# Side-chain changes in a minibinder against a bacterial peptidyl-prolyl cis-trans isomerase

The binding site on this bacterial peptidyl-prolyl cis-trans isomerase poses a problem of mixed chemistry. Aromatic and aliphatic side chains lie close to acidic groups, arginines and proline-rich loops, so a binder has to cover nonpolar surface while accommodating charges of both signs. The design examined here is a helical minibinder of 68 residues.

Target sequence: MTAVHEKVQKHTQQGREAQGSENVEAGSGFQAENAAKEGVTVTESGLQYEVMEAGGGETPADTDTVTVHYKGTLIDGTEFDSSHKRGEPATFPLNRVIKGWTEGVQLMQVGATYRFVIPPELGYGPAGAPPNIGPNATLVFEVELIGIQ

Starting binder sequence: QDPAAAEIRALFRELKAEPEKGFRSERARRAFQQLFAEVRIMSPAALRANFGEFRRRIEHLRRVYRAQ

Co-folded model of the target and the binder:
Amino acid sequence: MTAVHEKVQKHTQQGREAQGSENVEAGSGFQAENAAKEGVTVTESGLQYEVMEAGGGETPADTDTVTVHYKGTLIDGTEFDSSHKRGEPATFPLNRVIKGWTEGVQLMQVGATYRFVIPPELGYGPAGAPPNIGPNATLVFEVELIGIQ
Amino acid sequence: QDPAAAEIRALFRELKAEPEKGFRSERARRAFQQLFAEVRIMSPAALRANFGEFRRRIEHLRRVYRAQ
């Protein structure tokens, strides 16, 4: 009962810590390479973005609910989510999402598609979002802003 | 670490483990997809603050799935 449970928790914690350290190192390199690309802007928070399609409408405030299509990958290209594959856009109150989205989507006009590189502190940090997103993961999102409610 | 957010993610993972055919109702299918997006993209603080709502929505969809 208790001894087996504690042993499993300890083993899992050690694995997460090793993965987290590896993710910091790989993520820092990915962020540095991406920041050097033409067309990429790094904001004060460390959020990185590139305009794929500019759009031409309203820009949301953090109090708005937005409708988006999106795709999220890890830095190795592993896709952890795609609204396109689920066949429906998704709707979010912008002040209740991860920090990188709250900041980044406010930069977009309706109709825009941006690519974001989100450092872990603007994503899920050392906790991650198991099982798909490990500790200290740098995230890559492509977000299409379809509408503002 | 946020235990409430982790519990919501675990409950949703259990719902996702149901057979791949998905929901027969269009309304239920859209609700499932929206919930999937929310559990993935919302902050841990938002999942915690709305724990009861998320739990009820997940349990409701599980009941709908099993009844079809």

All structures and outcomes are predictions from a model, and none has been checked by experiment. Each step makes one change to the running best, which is initially the starting design.

## 1. Q34H

Q34H, in the binder's second helix, makes predicted binding much weaker. Gln34 hydrogen-bonds to the backbone of target Thr91, whereas the histidine variant cannot be placed reliably on the target. The shorter, stiffer histidine may be unable to reproduce the geometry of that bond.

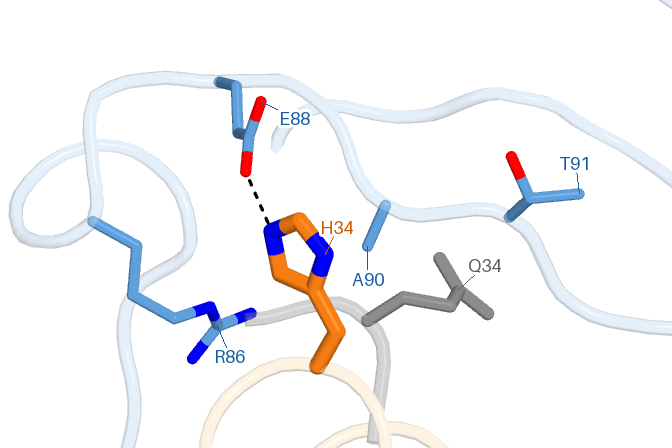
Q34H is shown with the old side chain in gray, the new one in orange, and target Arg86, Glu88, Ala90 and Thr91 in blue. The close-ups each come from a single predicted structure, whose polar contacts are dashed; only those that persist from model to model count as bonds in the text.

## 2. M42I

With M42I, in the loop after the binder's second helix, predicted binding is weaker. Both side chains rest against target Arg96. Elsewhere, binder Arg40 gains packing against target Asn132, and binder Arg30 loses its salt bridge to target Glu88. A β-branched residue may suit this loop less well, but the local contacts do not explain the result.

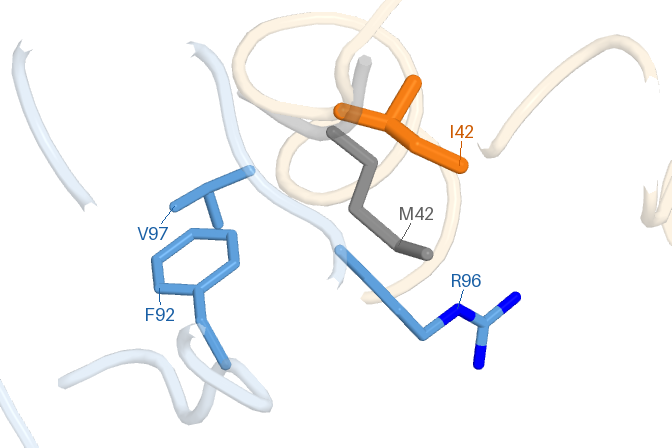
M42I is shown beside target Phe92, Arg96 and Val97.

## 3. M42Y

M42Y, at the same loop position, gives stronger predicted binding. Methionine touches only target Arg96, while tyrosine also reaches Phe92 and Pro93. Its broad ring probably covers this patch more fully, since an aromatic face pairs well with phenylalanine, proline and arginine alike. The change is carried forward into the running best.

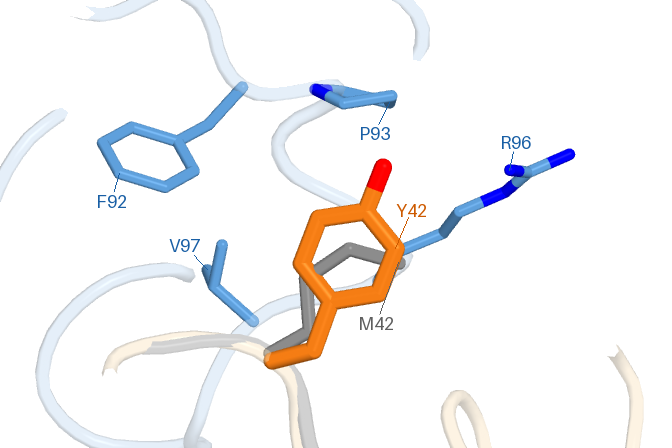
M42Y is shown with target Phe92, Pro93, Arg96 and Val97.

## 4. Y42D

Y42D leaves predicted binding much weaker than that of the running best. It removes the ring that lies against target Phe92, Pro93 and Arg96, and no dependable bound arrangement emerges. Although aspartate could in principle pair with the arginine, a small charged group appears to be a poor substitute for broad packing.

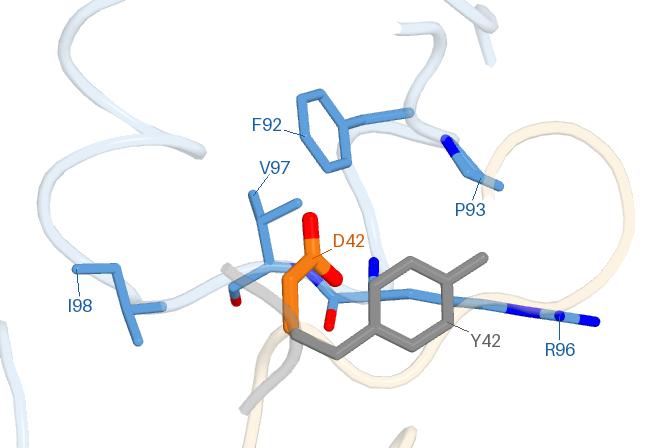
The Y42D variant is laid onto the earlier design's pose, with target Phe92, Pro93, Arg96, Val97 and Ile98.

## 5. I41M

After I41M, at the end of the binder's second helix, predicted binding is weaker. Ile41 sits in a hydrophobic pocket formed by target Tyr70, Phe92, Val97, Trp101 and Phe141, and shares a main-chain hydrogen bond with target Ile98. Methionine keeps that bond and the aromatic contacts but packs against Ile98 in place of Val97. Its flexible, unbranched chain may fit less snugly and cost more to hold still.

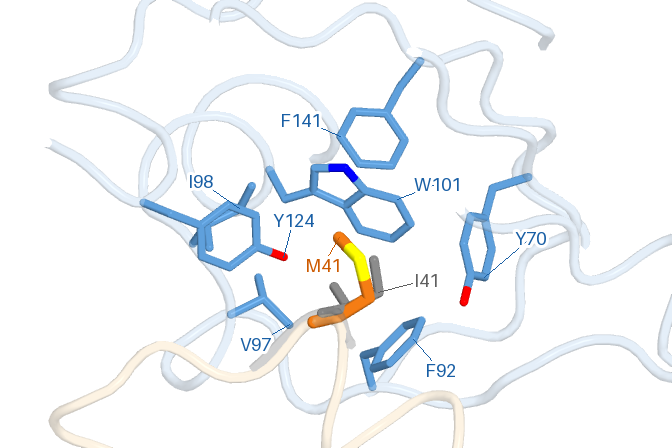
I41M is shown among target Tyr70, Phe92, Val97, Ile98, Trp101 and Phe141.

## 6. R40Y

R40Y, in the second helix, results in weaker predicted binding. Tyrosine retains the hydrogen bond to target Asn132 and the bond from the binder backbone to target Tyr124, but loses arginine's packing against target Phe80 and Asp81. A new bond from the backbone of binder Tyr42 to target Tyr124 does not compensate. A long cationic side chain plausibly suits the space beside the aspartate better than a rigid, neutral ring.

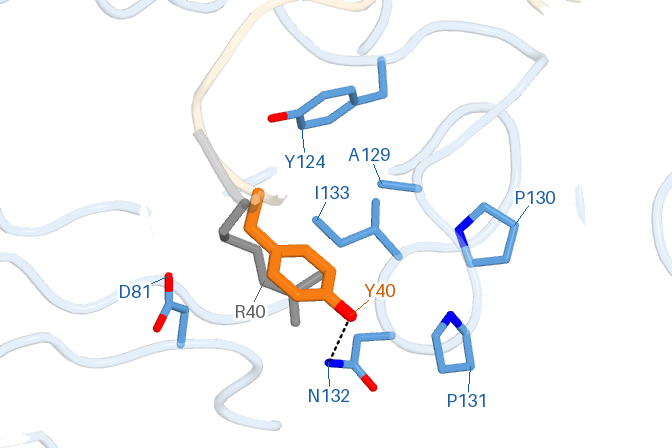
R40Y is shown with target Asp81, Tyr124 and the stretch from Ala129 to Ile133.

## 7. Q34L

With Q34L in the second helix, predicted binding becomes much weaker. In the running best, Gln34 hydrogen-bonds to both the backbone and the side chain of target Thr91. Leucine's side chain can do neither, and the variant has no trustworthy placement. Together with the histidine result, this suggests that the reach and bonding pattern of the glutamine amide matter.

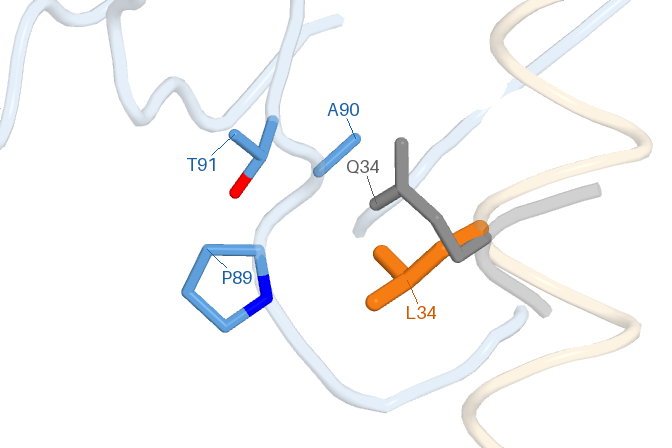
Q34L is shown next to target Pro89, Ala90 and Thr91.

## 8. A37L

A37L, one turn further along the helix, gives much weaker predicted binding. The methyl group of Ala37 lies against target Phe92, and the leucine complex is too uncertain for contacts to be assigned. The helix probably approaches the target so closely here that a larger side chain has no room, even a hydrophobic one.

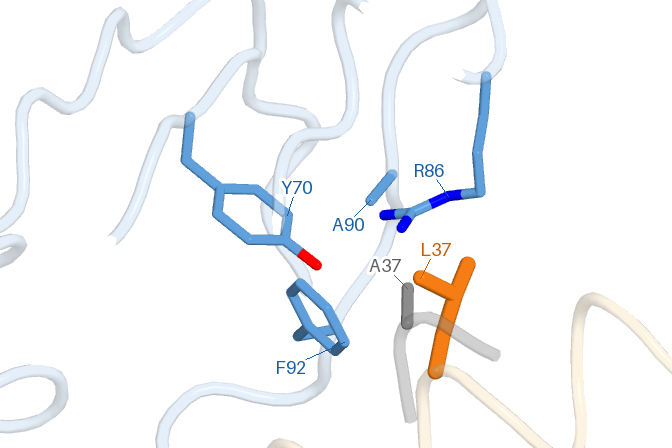
A37L is shown with target Tyr70, Arg86, Ala90 and Phe92.

## 9. I41Y

I41Y makes predicted binding much weaker. Tyrosine keeps the aromatic pocket contacts and the main-chain bond to target Ile98, loses target Val97, and both touches and hydrogen-bonds to target Asp81. Binder Arg40 gains a salt bridge to that aspartate, while binder Arg9 and Arg13 lose their contacts with target Ala129 and Pro131, respectively. The bulky ring may shift the binder enough to loosen its first helix, outweighing the new polar interactions.

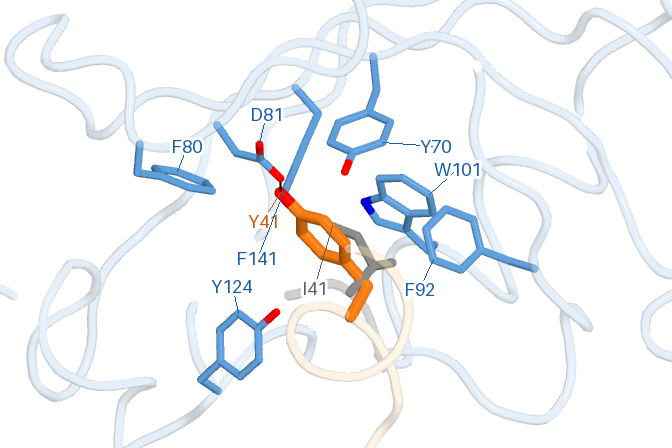
I41Y is shown among target Tyr70, Phe80, Asp81, Phe92, Trp101 and Phe141.

## 10. Q33N

With Q33N, in the second helix, predicted binding is stronger. Gln33 packs against target Arg86 and hydrogen-bonds to it. Asn33 stays against the arginine and also contacts target Glu88, with which it forms a hydrogen bond. Being one methylene shorter apparently positions the amide to engage both charged neighbors. Asn33 joins Tyr42 in the running best.

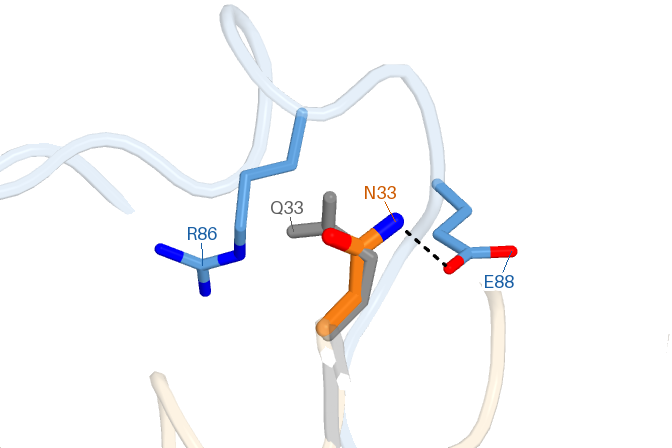
Q33N is shown beside target Arg86 and Glu88.

## 11. R9Y

R9Y, in the binder's first helix, yields weaker predicted binding. Arginine rests on target Ala129, and tyrosine extends this contact to Pro130. However, binder Arg30 loses its salt bridge to target Glu88, and binder Ser43 loses a hydrogen bond to the backbone of target Arg96. The extra local packing may come at the expense of the fit elsewhere.

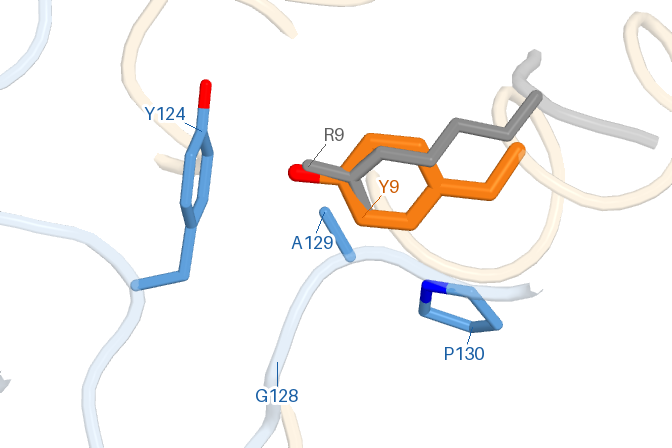
R9Y is shown with target Tyr124, Gly128, Ala129 and Pro130.

## 12. I41V

Following I41V, predicted binding is weaker. Valine preserves the main-chain bond to target Ile98 and the packing against target Tyr70, Phe92, Val97 and Trp101, but no longer reaches Phe141. It probably leaves part of the pocket empty. Isoleucine thus seems to match the cavity better than the smaller valine, the more flexible methionine or the larger tyrosine.

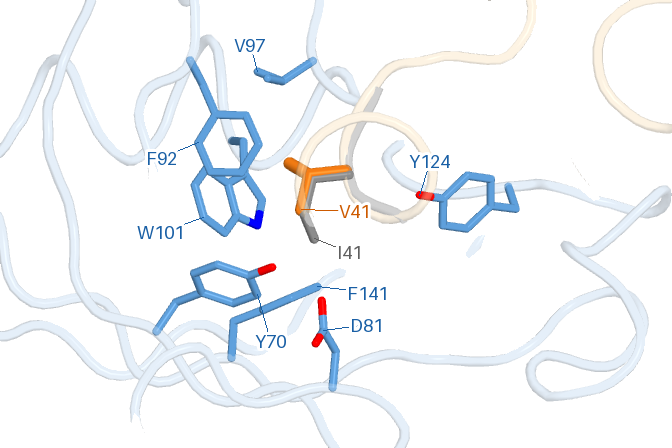
I41V is shown among target Tyr70, Phe92, Val97, Trp101 and Phe141.

## 13. R9G

R9G leads to weaker predicted binding. Arginine's contact with target Ala129 disappears, and glycine makes no lasting contact of its own. Binder Arg13 also comes away from target Pro131, as does binder Phe36 from target Asp81. Besides removing a side chain from the interface, glycine may destabilize the first helix.

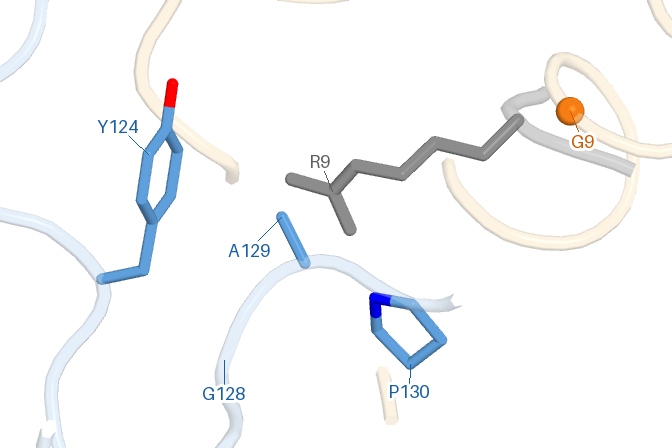
R9G is shown near target Tyr124, Gly128, Ala129 and Pro130.

## 14. N33K

With N33K, predicted binding is weaker. Lysine still lies against target Arg86 and Glu88, but it hydrogen-bonds to the backbone of Arg86, and the bond to Glu88 is gone. Binder Arg29 loses its salt bridge to that glutamate, and binder Phe36 loses contact with target Asp81. As with glutamine, a longer side chain seems less well placed than asparagine, and the added positive charge may disturb the nearby arginines.

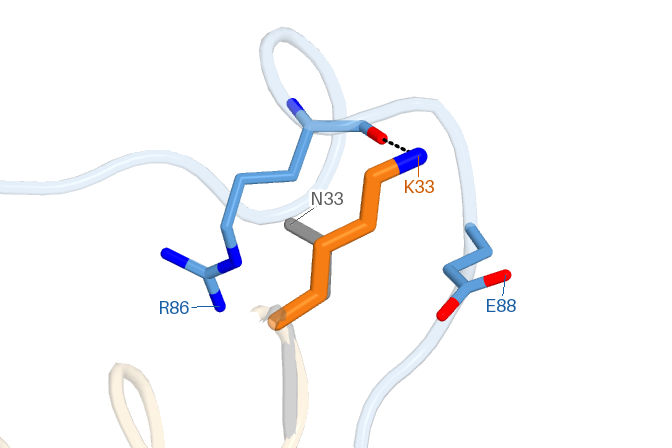
N33K is shown with target Arg86 and Glu88.

## 15. Q1D

Q1D, at the binder's N-terminus, makes predicted binding weaker. Glutamine only grazes target Arg16 and Ala127, whereas aspartate settles against Ala127. Binder Arg13 and Phe36 lose their packing against target Pro131 and Asp81, respectively, and binder Ser43 loses a hydrogen bond to the backbone of target Arg96. These losses may account for the outcome, although the local contacts do not show why they occur.

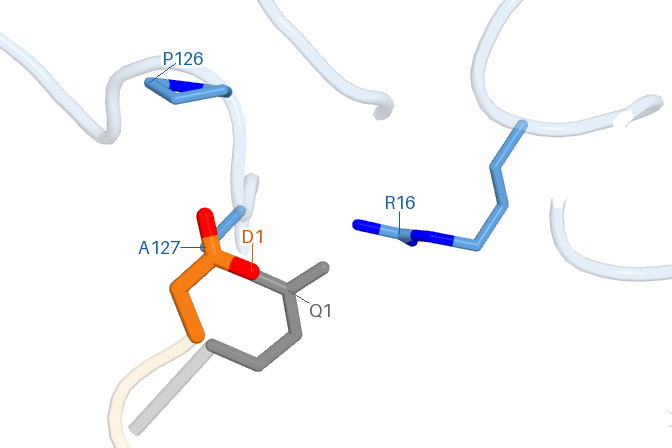
Q1D is shown beside target Arg16, Pro126 and Ala127.

## 16. N50D

N50D, in the binder's third helix, leaves predicted binding essentially unchanged. Asparagine makes only marginal contact with target Arg96, while aspartate forms a salt bridge to it. An ion pair at the edge of an interface may gain little more than it costs in lost hydration. The running best keeps Asn50.

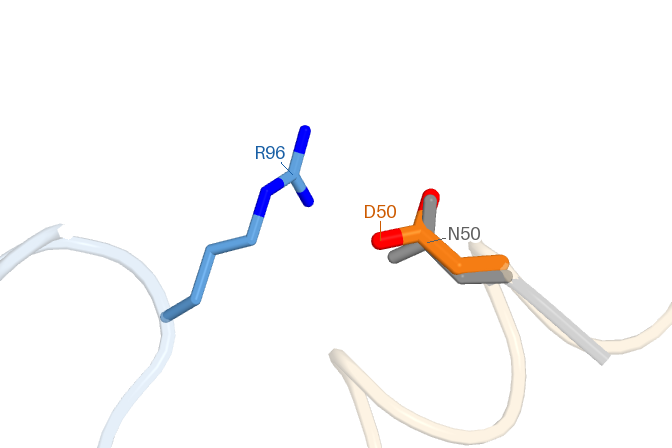
N50D is shown with target Arg96.

## 17. F36E

After F36E, in the second helix, predicted binding is stronger. Phenylalanine packs against target Asp81 and Arg86. Glutamate gives up the aspartate contact, stays against the arginine and adds a salt bridge to it. This pairing appears to outweigh the loss of binder Arg30's salt bridge to target Glu88 and of binder Arg40's packing against target Phe80. Glu36 is carried forward with Asn33 and Tyr42.

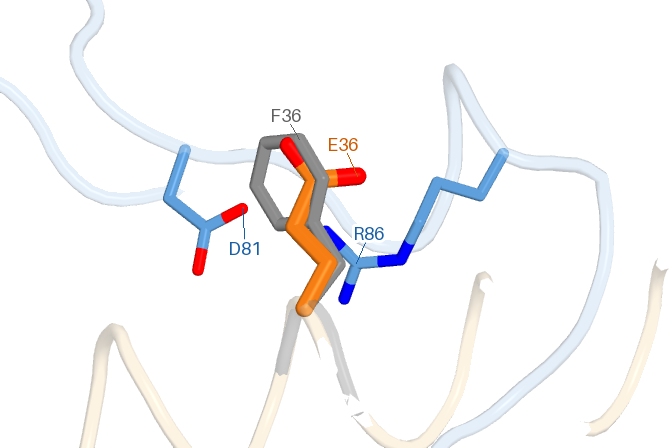
F36E is shown next to target Asp81 and Arg86.

## 18. R13L

With R13L, in the first helix, predicted binding stays about the same. Arginine and leucine both lie against target Pro131, which suggests that this contact relies on aliphatic carbons and has little need of the charge. Arg13 remains in the running best.

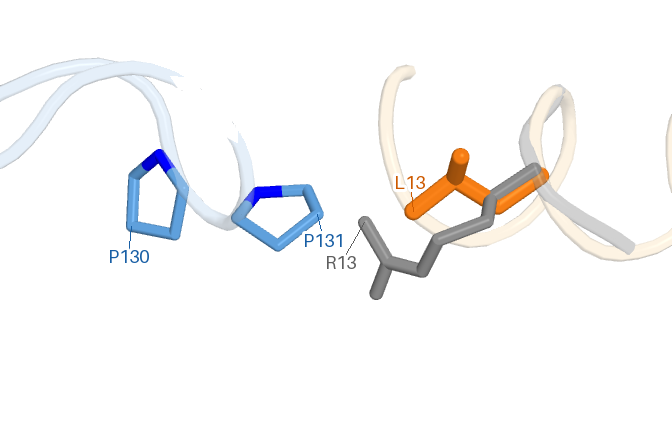
R13L is shown beside target Pro130 and Pro131.

## 19. A6V

A6V, also in the first helix, has no appreciable effect on predicted binding. Neither side chain makes sustained contact with the target. Binder Arg30 regains its salt bridge to target Glu88, while binder Glu36 loses its packing against target Arg86, and these shifts may be minor or may offset each other. The change is not carried forward.

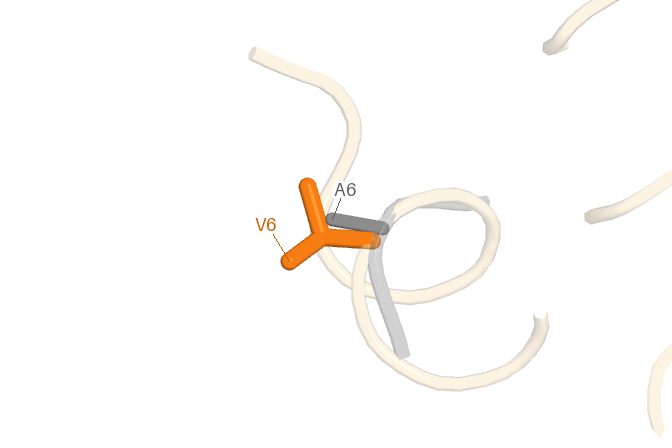
A6V is shown with no target residue close enough to be drawn.

## The final design

The best design overall combines M42Y, Q33N and F36E. Its predicted binding is much stronger than that of the starting design, and its interface is modelled with confidence.

Final binder sequence: QDPAAAEIRALFRELKAEPEKGFRSERARRAFNQLEAEVRIYSPAALRANFGEFRRRIEHLRRVYRAQ

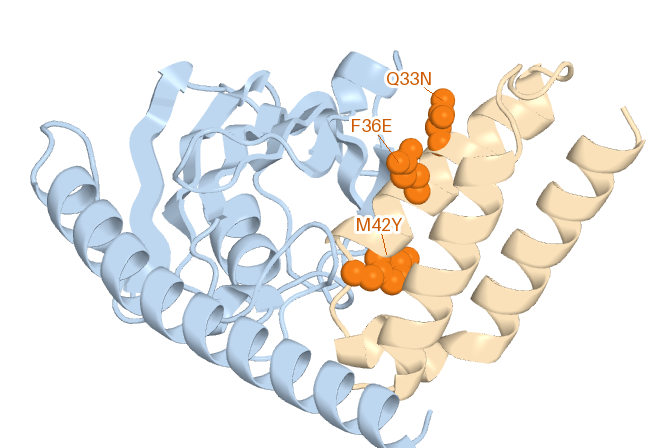
The whole final complex is shown with the target in pale blue, the binder in pale orange and the side chains that differ from the start as orange spheres.

## What the target wants from a binder

The predictions favor an interface carried by the binder's second helix and the loop that follows it. At its hydrophobic center, they prefer isoleucine at binder position 41 to fill the aromatic pocket, a small alanine at 37 against target Phe92, and tyrosine at 42 across target Phe92, Pro93 and Arg96. Main-chain hydrogen bonds join binder Ile41 and Ser43 to target Ile98 and Arg96, respectively.

Around this center, the predictions favor polar side chains of matching length and charge. These are glutamine at binder position 34 for target Thr91, asparagine at 33 for target Arg86 and Glu88, glutamate at 36 for target Arg86, and arginine at 40 beside target Phe80 and Asp81. In the first helix, arginine is preferred to tyrosine or glycine at position 9. Binder positions 6, 13 and 50 tolerate the alternatives tried without benefiting from them.

The predictions weigh most heavily against added bulk at binder positions 37 and 41, loss of the amide at 34, and aspartate at 42. They also disfavor lysine at 33, isoleucine at 42, valine or methionine at 41, tyrosine at 40 and aspartate at the N-terminus. A new hydrogen bond or salt bridge does not by itself ensure stronger predicted binding, and is best judged together with the fit of the rest of the interface.